Scientist: The target is a DUF2249 domain-containing protein from Hyphomicrobiales.

Target sequence: MTPIAAETERVIDIKDIDPRHRHMIIQQLVAHLAPGASLQLVVDHDPKPLRFQLEAKHGAHCQWTYLEQGPDIWRVRLQL

Starting antibody Fv: VH: QVQLQESGPGLVAPSQSLSITCTVSGFSRTSSYTNWVRQPPGKGLEWLGMIYSSGSTYYNSALKSRLSISKDNSKSQVFLKMNSLHTDDTARYYCAREDGAYMVYWGQGTTLTVSS VL: DIVLTQSPASLSASVGETVTITCRASGNDVDYSAWYQQKQGKSPQLLVYYVPFLADGVPSRFSGSGSGTQYSLKINSLQPDDFGSYYCQHLSPDGDTFGGGTKLEIK

In silico complex, binder last:
Amino acid sequence: MTPIAAETERVIDIKDIDPRHRHMIIQQLVAHLAPGASLQLVVDHDPKPLRFQLEAKHGAHCQWTYLEQGPDIWRVRLQL
Amino acid sequence: QVQLQESGPGLVAPSQSLSITCTVSGFSRTSSYTNWVRQPPGKGLEWLGMIYSSGSTYYNSALKSRLSISKDNSKSQVFLKMNSLHTDDTARYYCAREDGAYMVYWGQGTTLTVSS
Amino acid sequence: DIVLTQSPASLSASVGETVTITCRASGNDVDYSAWYQQKQGKSPQLLVYYVPFLADGVPSRFSGSGSGTQYSLKINSLQPDDFGSYYCQHLSPDGDTFGGGTKLEIK
Repeated sequence: MTPIAAETERVIDIKDIDPRHRHMIIQQLVAHLAPGASLQLVVDHDPKPLRFQLEAKHGAHCQWTYLEQGPDIWRVRLQL
Repeated sequence: QVQLQESGPGLVAPSQSLSITCTVSGFSRTSSYTNWVRQPPGKGLEWLGMIYSSGSTYYNSALKSRLSISKDNSKSQVFLKMNSLHTDDTARYYCAREDGAYMVYWGQGTTLTVSS
Repeated sequence: DIVLTQSPASLSASVGETVTITCRASGNDVDYSAWYQQKQGKSPQLLVYYVPFLADGVPSRFSGSGSGTQYSLKINSLQPDDFGSYYCQHLSPDGDTFGGGTKLEIK
């Protein structure tokens, strides 16, 4: 039986999102996470500026976990 | 290494149209914006507009009625057209390519003089 | 449209001093700030992006900060090569705005 978090967790490939809209879209997705829910972001670089913005807005409530660290694929789990 | 080169007419009469070409070489596989920025002699930078890899365009609202940005991916070129030129349009015109959301790669610019 | 108010318009300082240039946006969006340096006769170069992140090759004596509607560029231990013009930028999804510029003169 697949873990419930793996079956309900959204995985978002953000490299196809226009960089100028990317941060706003991700902030909206995070703001609408249910308690205990998480999402994954997939991108082609280390998304340090996005992390900086999320930590400034949410502080320690937004957990950032690297699942994959390049060089071609970067994957991050976000959880409130 | 990414390099940009602007080419344009140099001198144009008032009321005529400007066409400037930005040729991009060495560019990465990442989708990005190409921007047009001008600088009148002795003055600051003015953003004109941009085009995304998809073809979406955005313009400075004050100049929008006179501007058109287009591209030709097969030649790695981006074009700026500006109609109804005034002497106030005299400036150095830059193209700049983003890496992520900020202008990392700049051409050397090309000077446009609008004069009779 | 966002209006950027950059100050000072010009600044003189000695080698070894620390200077701060400020930029204030008319909106409430600090996330998309950047700073560019333009040396005389050259194209602009990105220094700082997304508030504190240094562009490749920029010395650590440059630093960006800001929150709310105000951003700052700080240059520690000014070097002769630092003189020129500095521009703040605010990026929105639909376009850019530059500040009016700061001319930094050494001595």

All structures and outcomes here are model predictions, untested by experiment.

For the first step, how do H:S31R and L:L91F affect the bound state?

Colleague: They are predicted to stabilise it. I number each chain sequentially, with H: for heavy, L: for light and no prefix for the target. In CDR-H1, H:R31 just reaches K15 and D16, where serine had no steady contact. In CDR-L3, L:F91 packs on R20 as leucine did, perhaps offering the arginine a better, flatter surface. L:Y32 also gains M24. This pair becomes the parent.

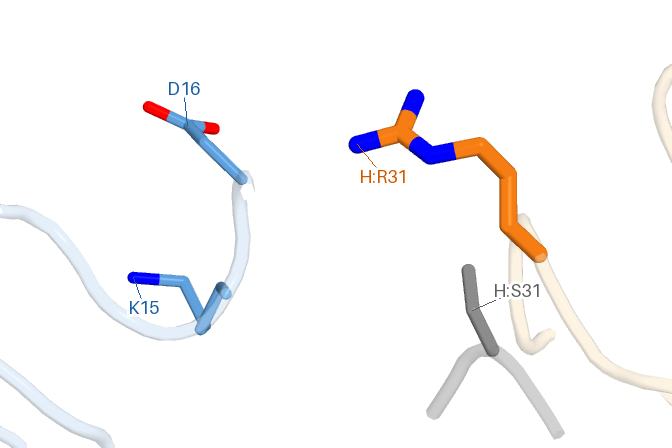
H:S31R beside K15 and D16, with the old side chain gray, the new one orange and target residues blue. Throughout, dashed lines are the polar contacts of just the one model drawn; some don't hold up in repeat predictions, and the text doesn't count them.

Scientist: Can a variant with H:E98Q, L:D31S, L:F53W and L:P93I out-bind that parent?

Colleague: No, it is predicted to fall far short, with no reliable pose. In the parent, H:E98 forms a salt bridge with R20, L:D31 touches Q53, L:F53 lies against K48, P49 and F52, and L:P93 meets H21 and M24. Neutral glutamine cannot keep that salt bridge, though any of the four could be responsible.

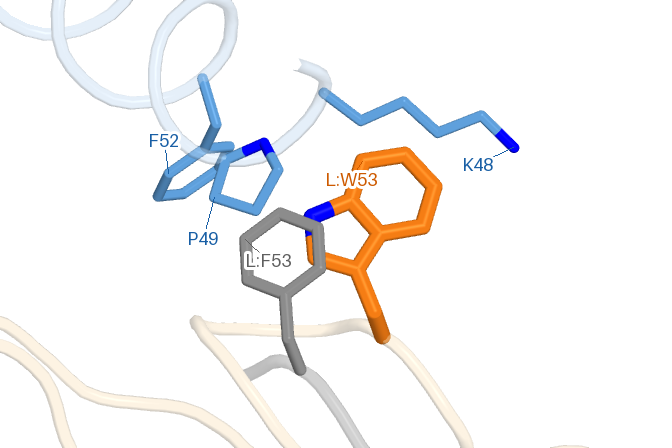
L:F53W with K48, P49 and F52.

Scientist: Do L:D31Y, L:Y32I, L:F91E and L:S92G raise, lower or preserve binding?

Colleague: They lower predicted binding sharply, and the placement becomes uncertain. The variant gives up the L:Y32 ring on H23 and M24 and the L:F91 ring on R20. Glycine may also loosen the backbone at L:92, which hydrogen-bonds to R20 in the parent.

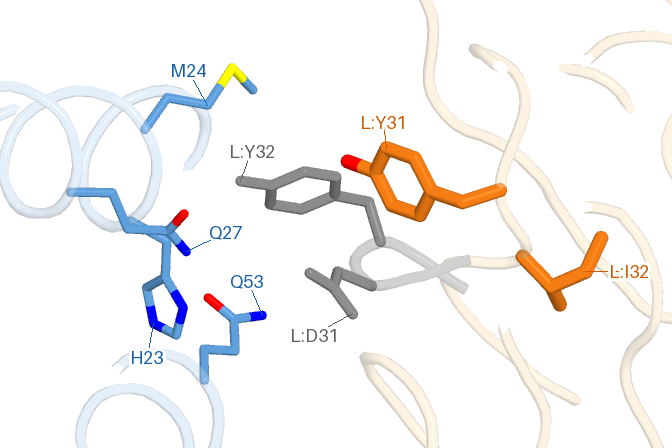
L:Y32I and L:D31Y laid onto the parent's pose, with H23, M24, Q27 and Q53.

Scientist: What happens to the bound state with H:Y33A, H:G100D, L:F91H and L:G95S?

Colleague: It is about unaltered in the prediction, so the parent stays. Alanine loses the tyrosine's hydrogen bond to D18 and its packing on D18 and R20. Meanwhile H:D100 in CDR-H3 forms a salt bridge with R22, as H:R29 does with D44 and H:R31 with D18. L:H91 and L:S95 keep the existing R20 contacts. The gains and losses may cancel.

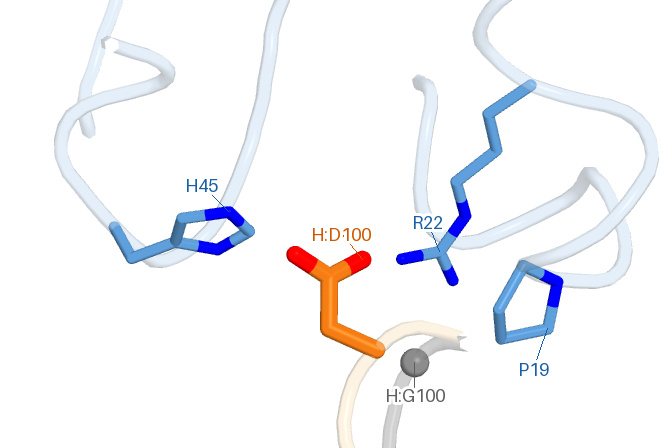
H:G100D with P19, R22 and H45.

Scientist: Could L:D31E, L:S92N and L:P93R beat the parent?

Colleague: No, the model puts them far behind and finds no dependable pose. L:P93 sits against H21 and M24, so arginine would bring charge to a partly nonpolar patch near the positive R20. That is a plausible cost, but the residues meeting Q53 and R20 change too.

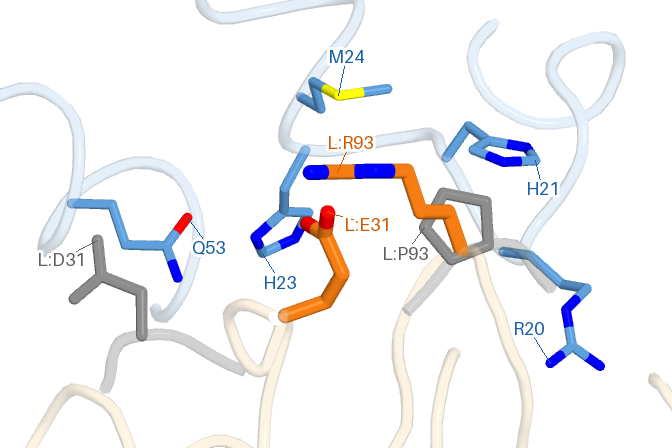
L:P93R and L:D31E with R20, H21, H23, M24 and Q53.

Scientist: Which way do H:Y33V and L:P93L move binding?

Colleague: They lower it, as modelled. L:L93 keeps H21 and M24 and adds R20, but H:V33 only grazes D18 and R20, losing the tyrosine's hydrogen bond. H:Y52 in CDR-H2 trades P19 for R20 and H21. In this parent, the new contacts apparently fail to cover the losses.

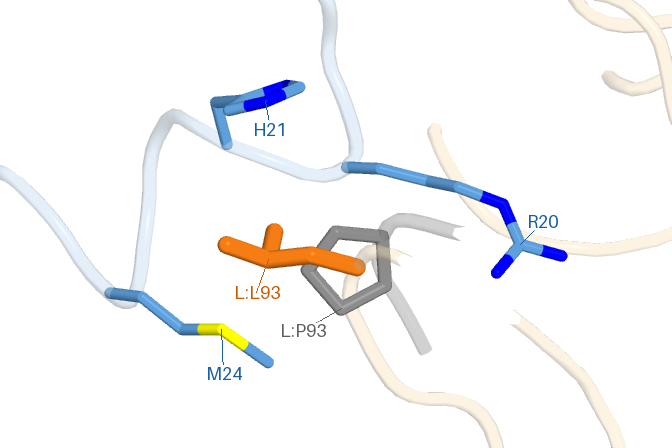
L:P93L with R20, H21 and M24.

Scientist: How does the bound state respond to L:Y32Q, L:Y50S and L:S92I?

Colleague: It is predicted to be destabilised. L:Q32 hydrogen-bonds to H23 but loses the packing on H23 and M24. L:S50 in CDR-L2 keeps P49 and lets go of H23, while L:I92 retains the backbone bond to R20. One hydrogen bond seems a poor exchange for two rings against that histidine.

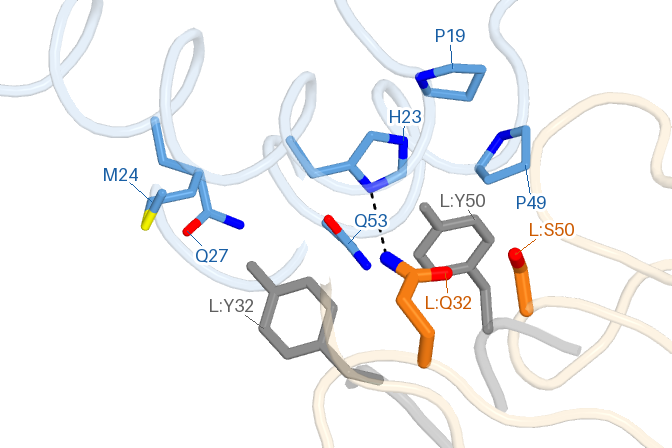
L:Y32Q and L:Y50S with H23, M24, P49 and Q53.

Scientist: Can L:D31A with L:Y32L outdo the parent?

Colleague: No, its predicted binding is far weaker. L:A31 scarcely reaches Q53, and L:L32 packs there instead of on H23 and M24. H:A101 also loses R20. This suggests that hydrophobicity alone cannot replace the tyrosine at this spot in CDR-L1.

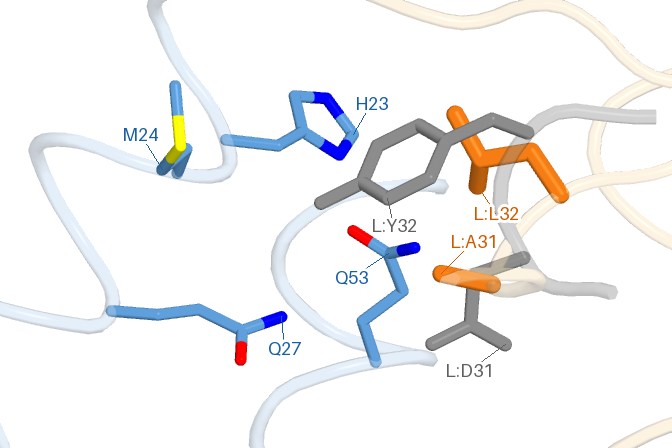
L:Y32L and L:D31A with H23, M24, Q27 and Q53.

Scientist: Do H:A101G and L:F91E strengthen, weaken or preserve binding?

Colleague: They are expected to weaken it. L:E91 still packs on R20 and adds a salt bridge, but H:G101 lacks the methyl that rested on R20, and both L:Y32 and L:P93 lose M24. Since H:E98 and L:D96 already pair with R20, a third acid may add little.

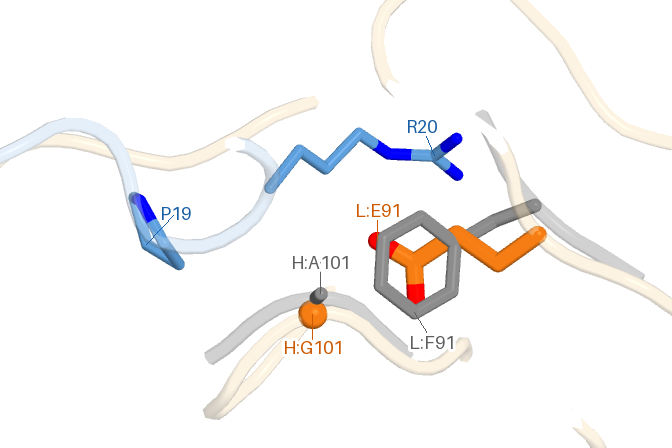
H:A101G and L:F91E with P19 and R20.

Scientist: What is the impact of H:Y52L, L:Y32R, L:F91Y and L:S92Y on the bound state?

Colleague: The model has it strongly destabilised. H:L52 only brushes D18 and P19, where tyrosine packed, and L:R32 finds no steady partner. L:Y91 and L:Y92 keep their R20 contacts, so the rings lost at H:52 and L:32 are the likelier causes.

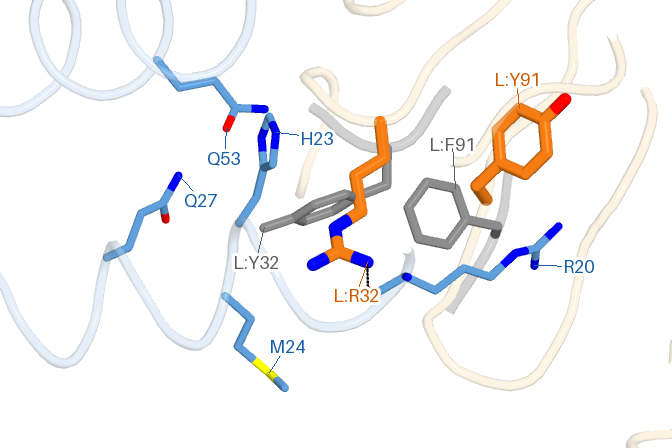
L:Y32R and L:F91Y with R20, H23, M24, Q27 and Q53.

Scientist: Can H:G100P, L:D31F and L:V51L out-bind the parent?

Colleague: Yes, in the prediction they can, and all three carry forward. Aspartate at L:31 touched only Q53, whereas phenylalanine covers H23, P49, F52 and Q53, a patch suited to a nonpolar ring. H:P100 makes a backbone hydrogen bond to R22, and L:L51 grazes F52. The pose shifts: H:A101 moves from R20 to H45, H:Y102 gains P49, and L:Y32 hydrogen-bonds to Q53. The broader packing probably helps, though no mutation is isolated.

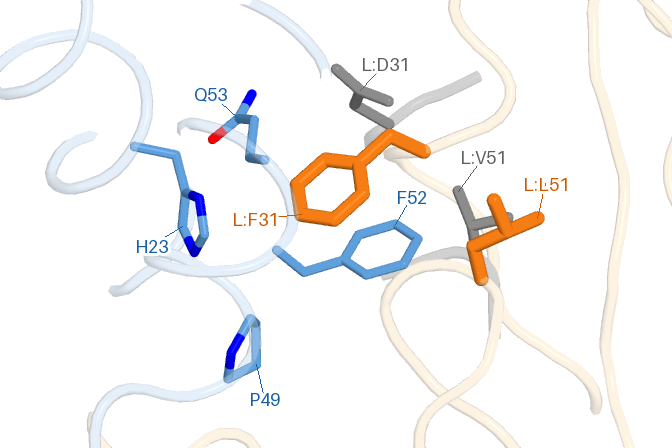
L:D31F and L:V51L with H23, P49, F52 and Q53.

Scientist: On that new parent, do H:Y33V, L:S92T, L:P93L and L:G95S raise, lower or preserve binding?

Colleague: They raise predicted binding, making this the parent. H:V33 packs on P19, a natural nonpolar partner, in place of the tyrosine's contacts with D18 and R20. L:T92 keeps the backbone bond to R20, L:L93 covers R20, H21 and M24 as proline now did, and L:S95 stays marginal. H:Y33V and L:P93L lost ground together earlier, so the shifted pose or the accompanying mutations may make the difference. The contacts don't settle which.

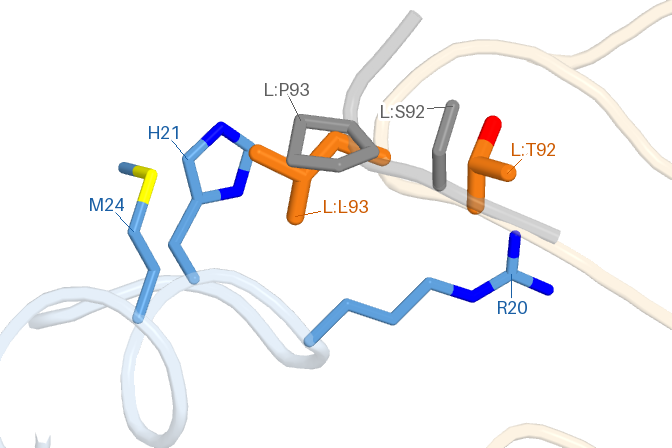
L:P93L and L:S92T with R20, H21 and M24.

Scientist: How does the bound state fare with H:S54V, L:Y49M, L:Y50A and L:L93S?

Colleague: It is predicted to be much less stable, without a trustworthy pose. In the parent, framework L:Y49 and its neighbour L:Y50 cover P49, L:Y50 also meets H23, and H:S54 makes a backbone bond to D18. Removing both rings while shrinking L:L93 probably strips away too much packing.

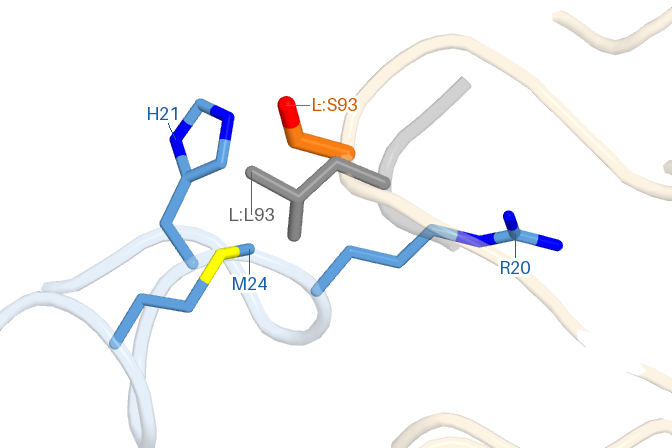
L:L93S with R20, H21 and M24.

Scientist: Could H:M50N, L:F53S and L:F91N bind better than the parent?

Colleague: No, they fall far short in the model, and the pose is unresolved. H:M50 only skims R20, but L:F53 covers K48, P49 and F52, and L:F91 supports R20. Small polar side chains are unlikely to replace those two surfaces.

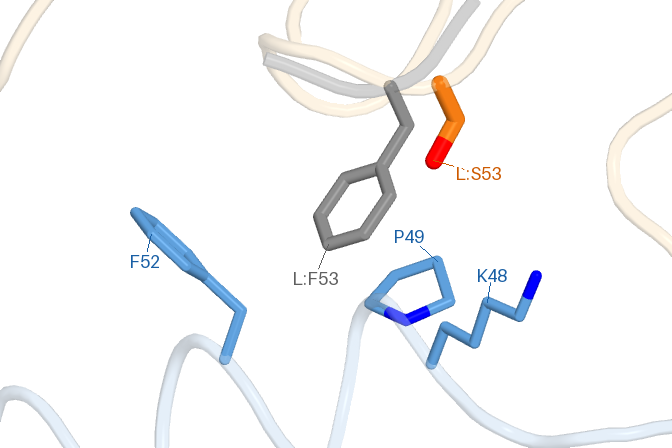
L:F53S with K48, P49 and F52.

Scientist: What do H:S54D, L:F31Y, L:Y50W and L:T92Y do to binding?

Colleague: They lower it greatly, by the prediction. H:D54 loses the backbone bond to D18, possibly through charge repulsion. L:Y31 keeps F52 and Q53 but loses H23 and P49, which L:W50 still touches. L:Y92 loses the bond to R20. Tyrosine kept that bond in the earlier pose, so bulk alone doesn't explain it.

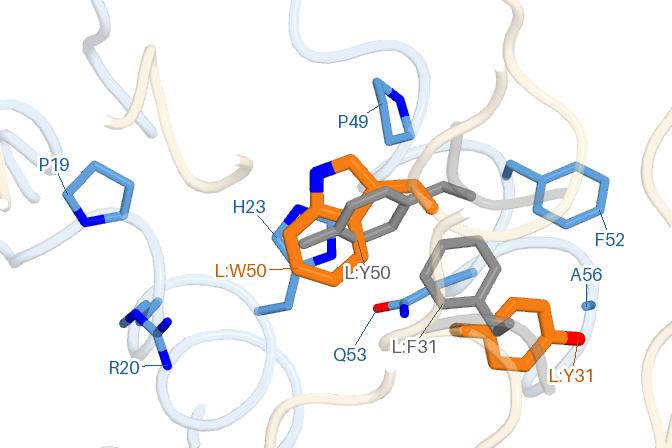
L:Y50W and L:F31Y with H23, P49, F52 and Q53.

Scientist: How would you characterise the bound state with H:E98I and H:Y102R?

Colleague: As heavily destabilised, in the model. H:I98 keeps P19 but cannot form the salt bridge with R20. H:R102 touches H45, abandoning the tyrosine's hydrogen bond to H23 and its packing on H23 and P49. L:T92 also loses R20. Weakening both regions at once probably explains the drop.

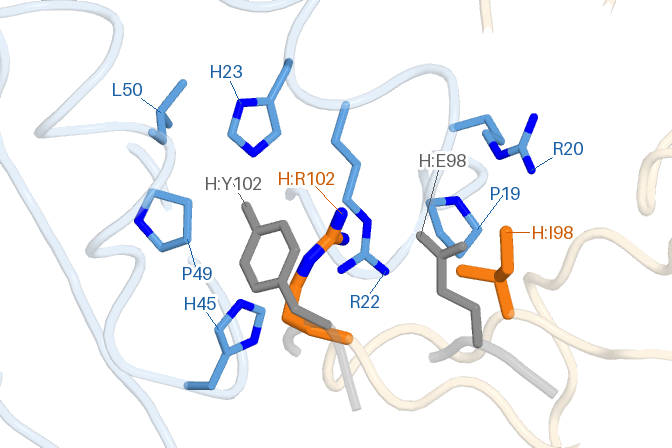
H:Y102R and H:E98I with P19, R20, H23, H45 and P49.

Scientist: Which design comes out best overall?

Colleague: The one from step twelve, which has a confidently modelled interface and is predicted to bind far better than the start. It carries H:S31R, H:Y33V, H:G100P, L:D31F, L:V51L, L:L91F, L:S92T, L:P93L and L:G95S.

Its sequence: VH: QVQLQESGPGLVAPSQSLSITCTVSGFSRTRSVTNWVRQPPGKGLEWLGMIYSSGSTYYNSALKSRLSISKDNSKSQVFLKMNSLHTDDTARYYCAREDPAYMVYWGQGTTLTVSS VL: DIVLTQSPASLSASVGETVTITCRASGNDVFYSAWYQQKQGKSPQLLVYYLPFLADGVPSRFSGSGSGTQYSLKINSLQPDDFGSYYCQHFTLDSDTFGGGTKLEIK

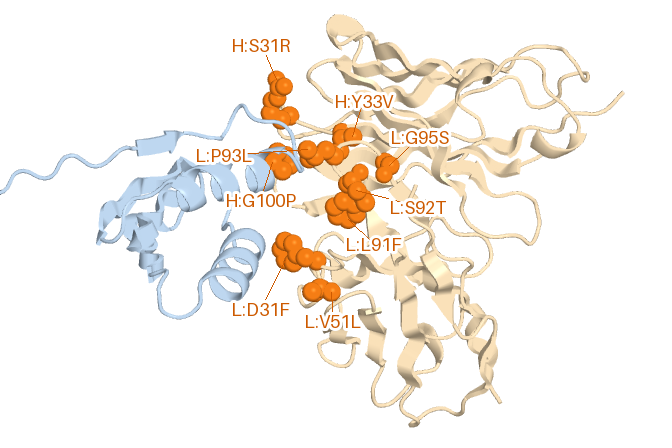
The whole final complex, with the target pale blue, the binder pale orange and side chains that differ from the start as orange spheres.

Scientist: So what does this target want from a binder?

Colleague: The predictions favour surrounding R20 with acids at H:98 and L:96, a ring at L:91 and a backbone hydrogen bond from L:92. They favour aromatic cover over H23, P49 and F52, supplied by phenylalanines at L:31 and L:53 and tyrosines at L:32, L:49, L:50 and H:102. Arginines at H:29 and H:31 suit D44 and D18, with H:Y52 also packing on D18. Compact nonpolar residues at H:33, H:100 and L:93 fit P19, H21 and M24 in the final pose.

The predictions argue against removing the H:98 charge, placing an acid at H:54, or trading the rings around H23 and P49 for small, aliphatic or charged side chains. Every step combines mutations, so these preferences are inferences, and some may depend on the pose.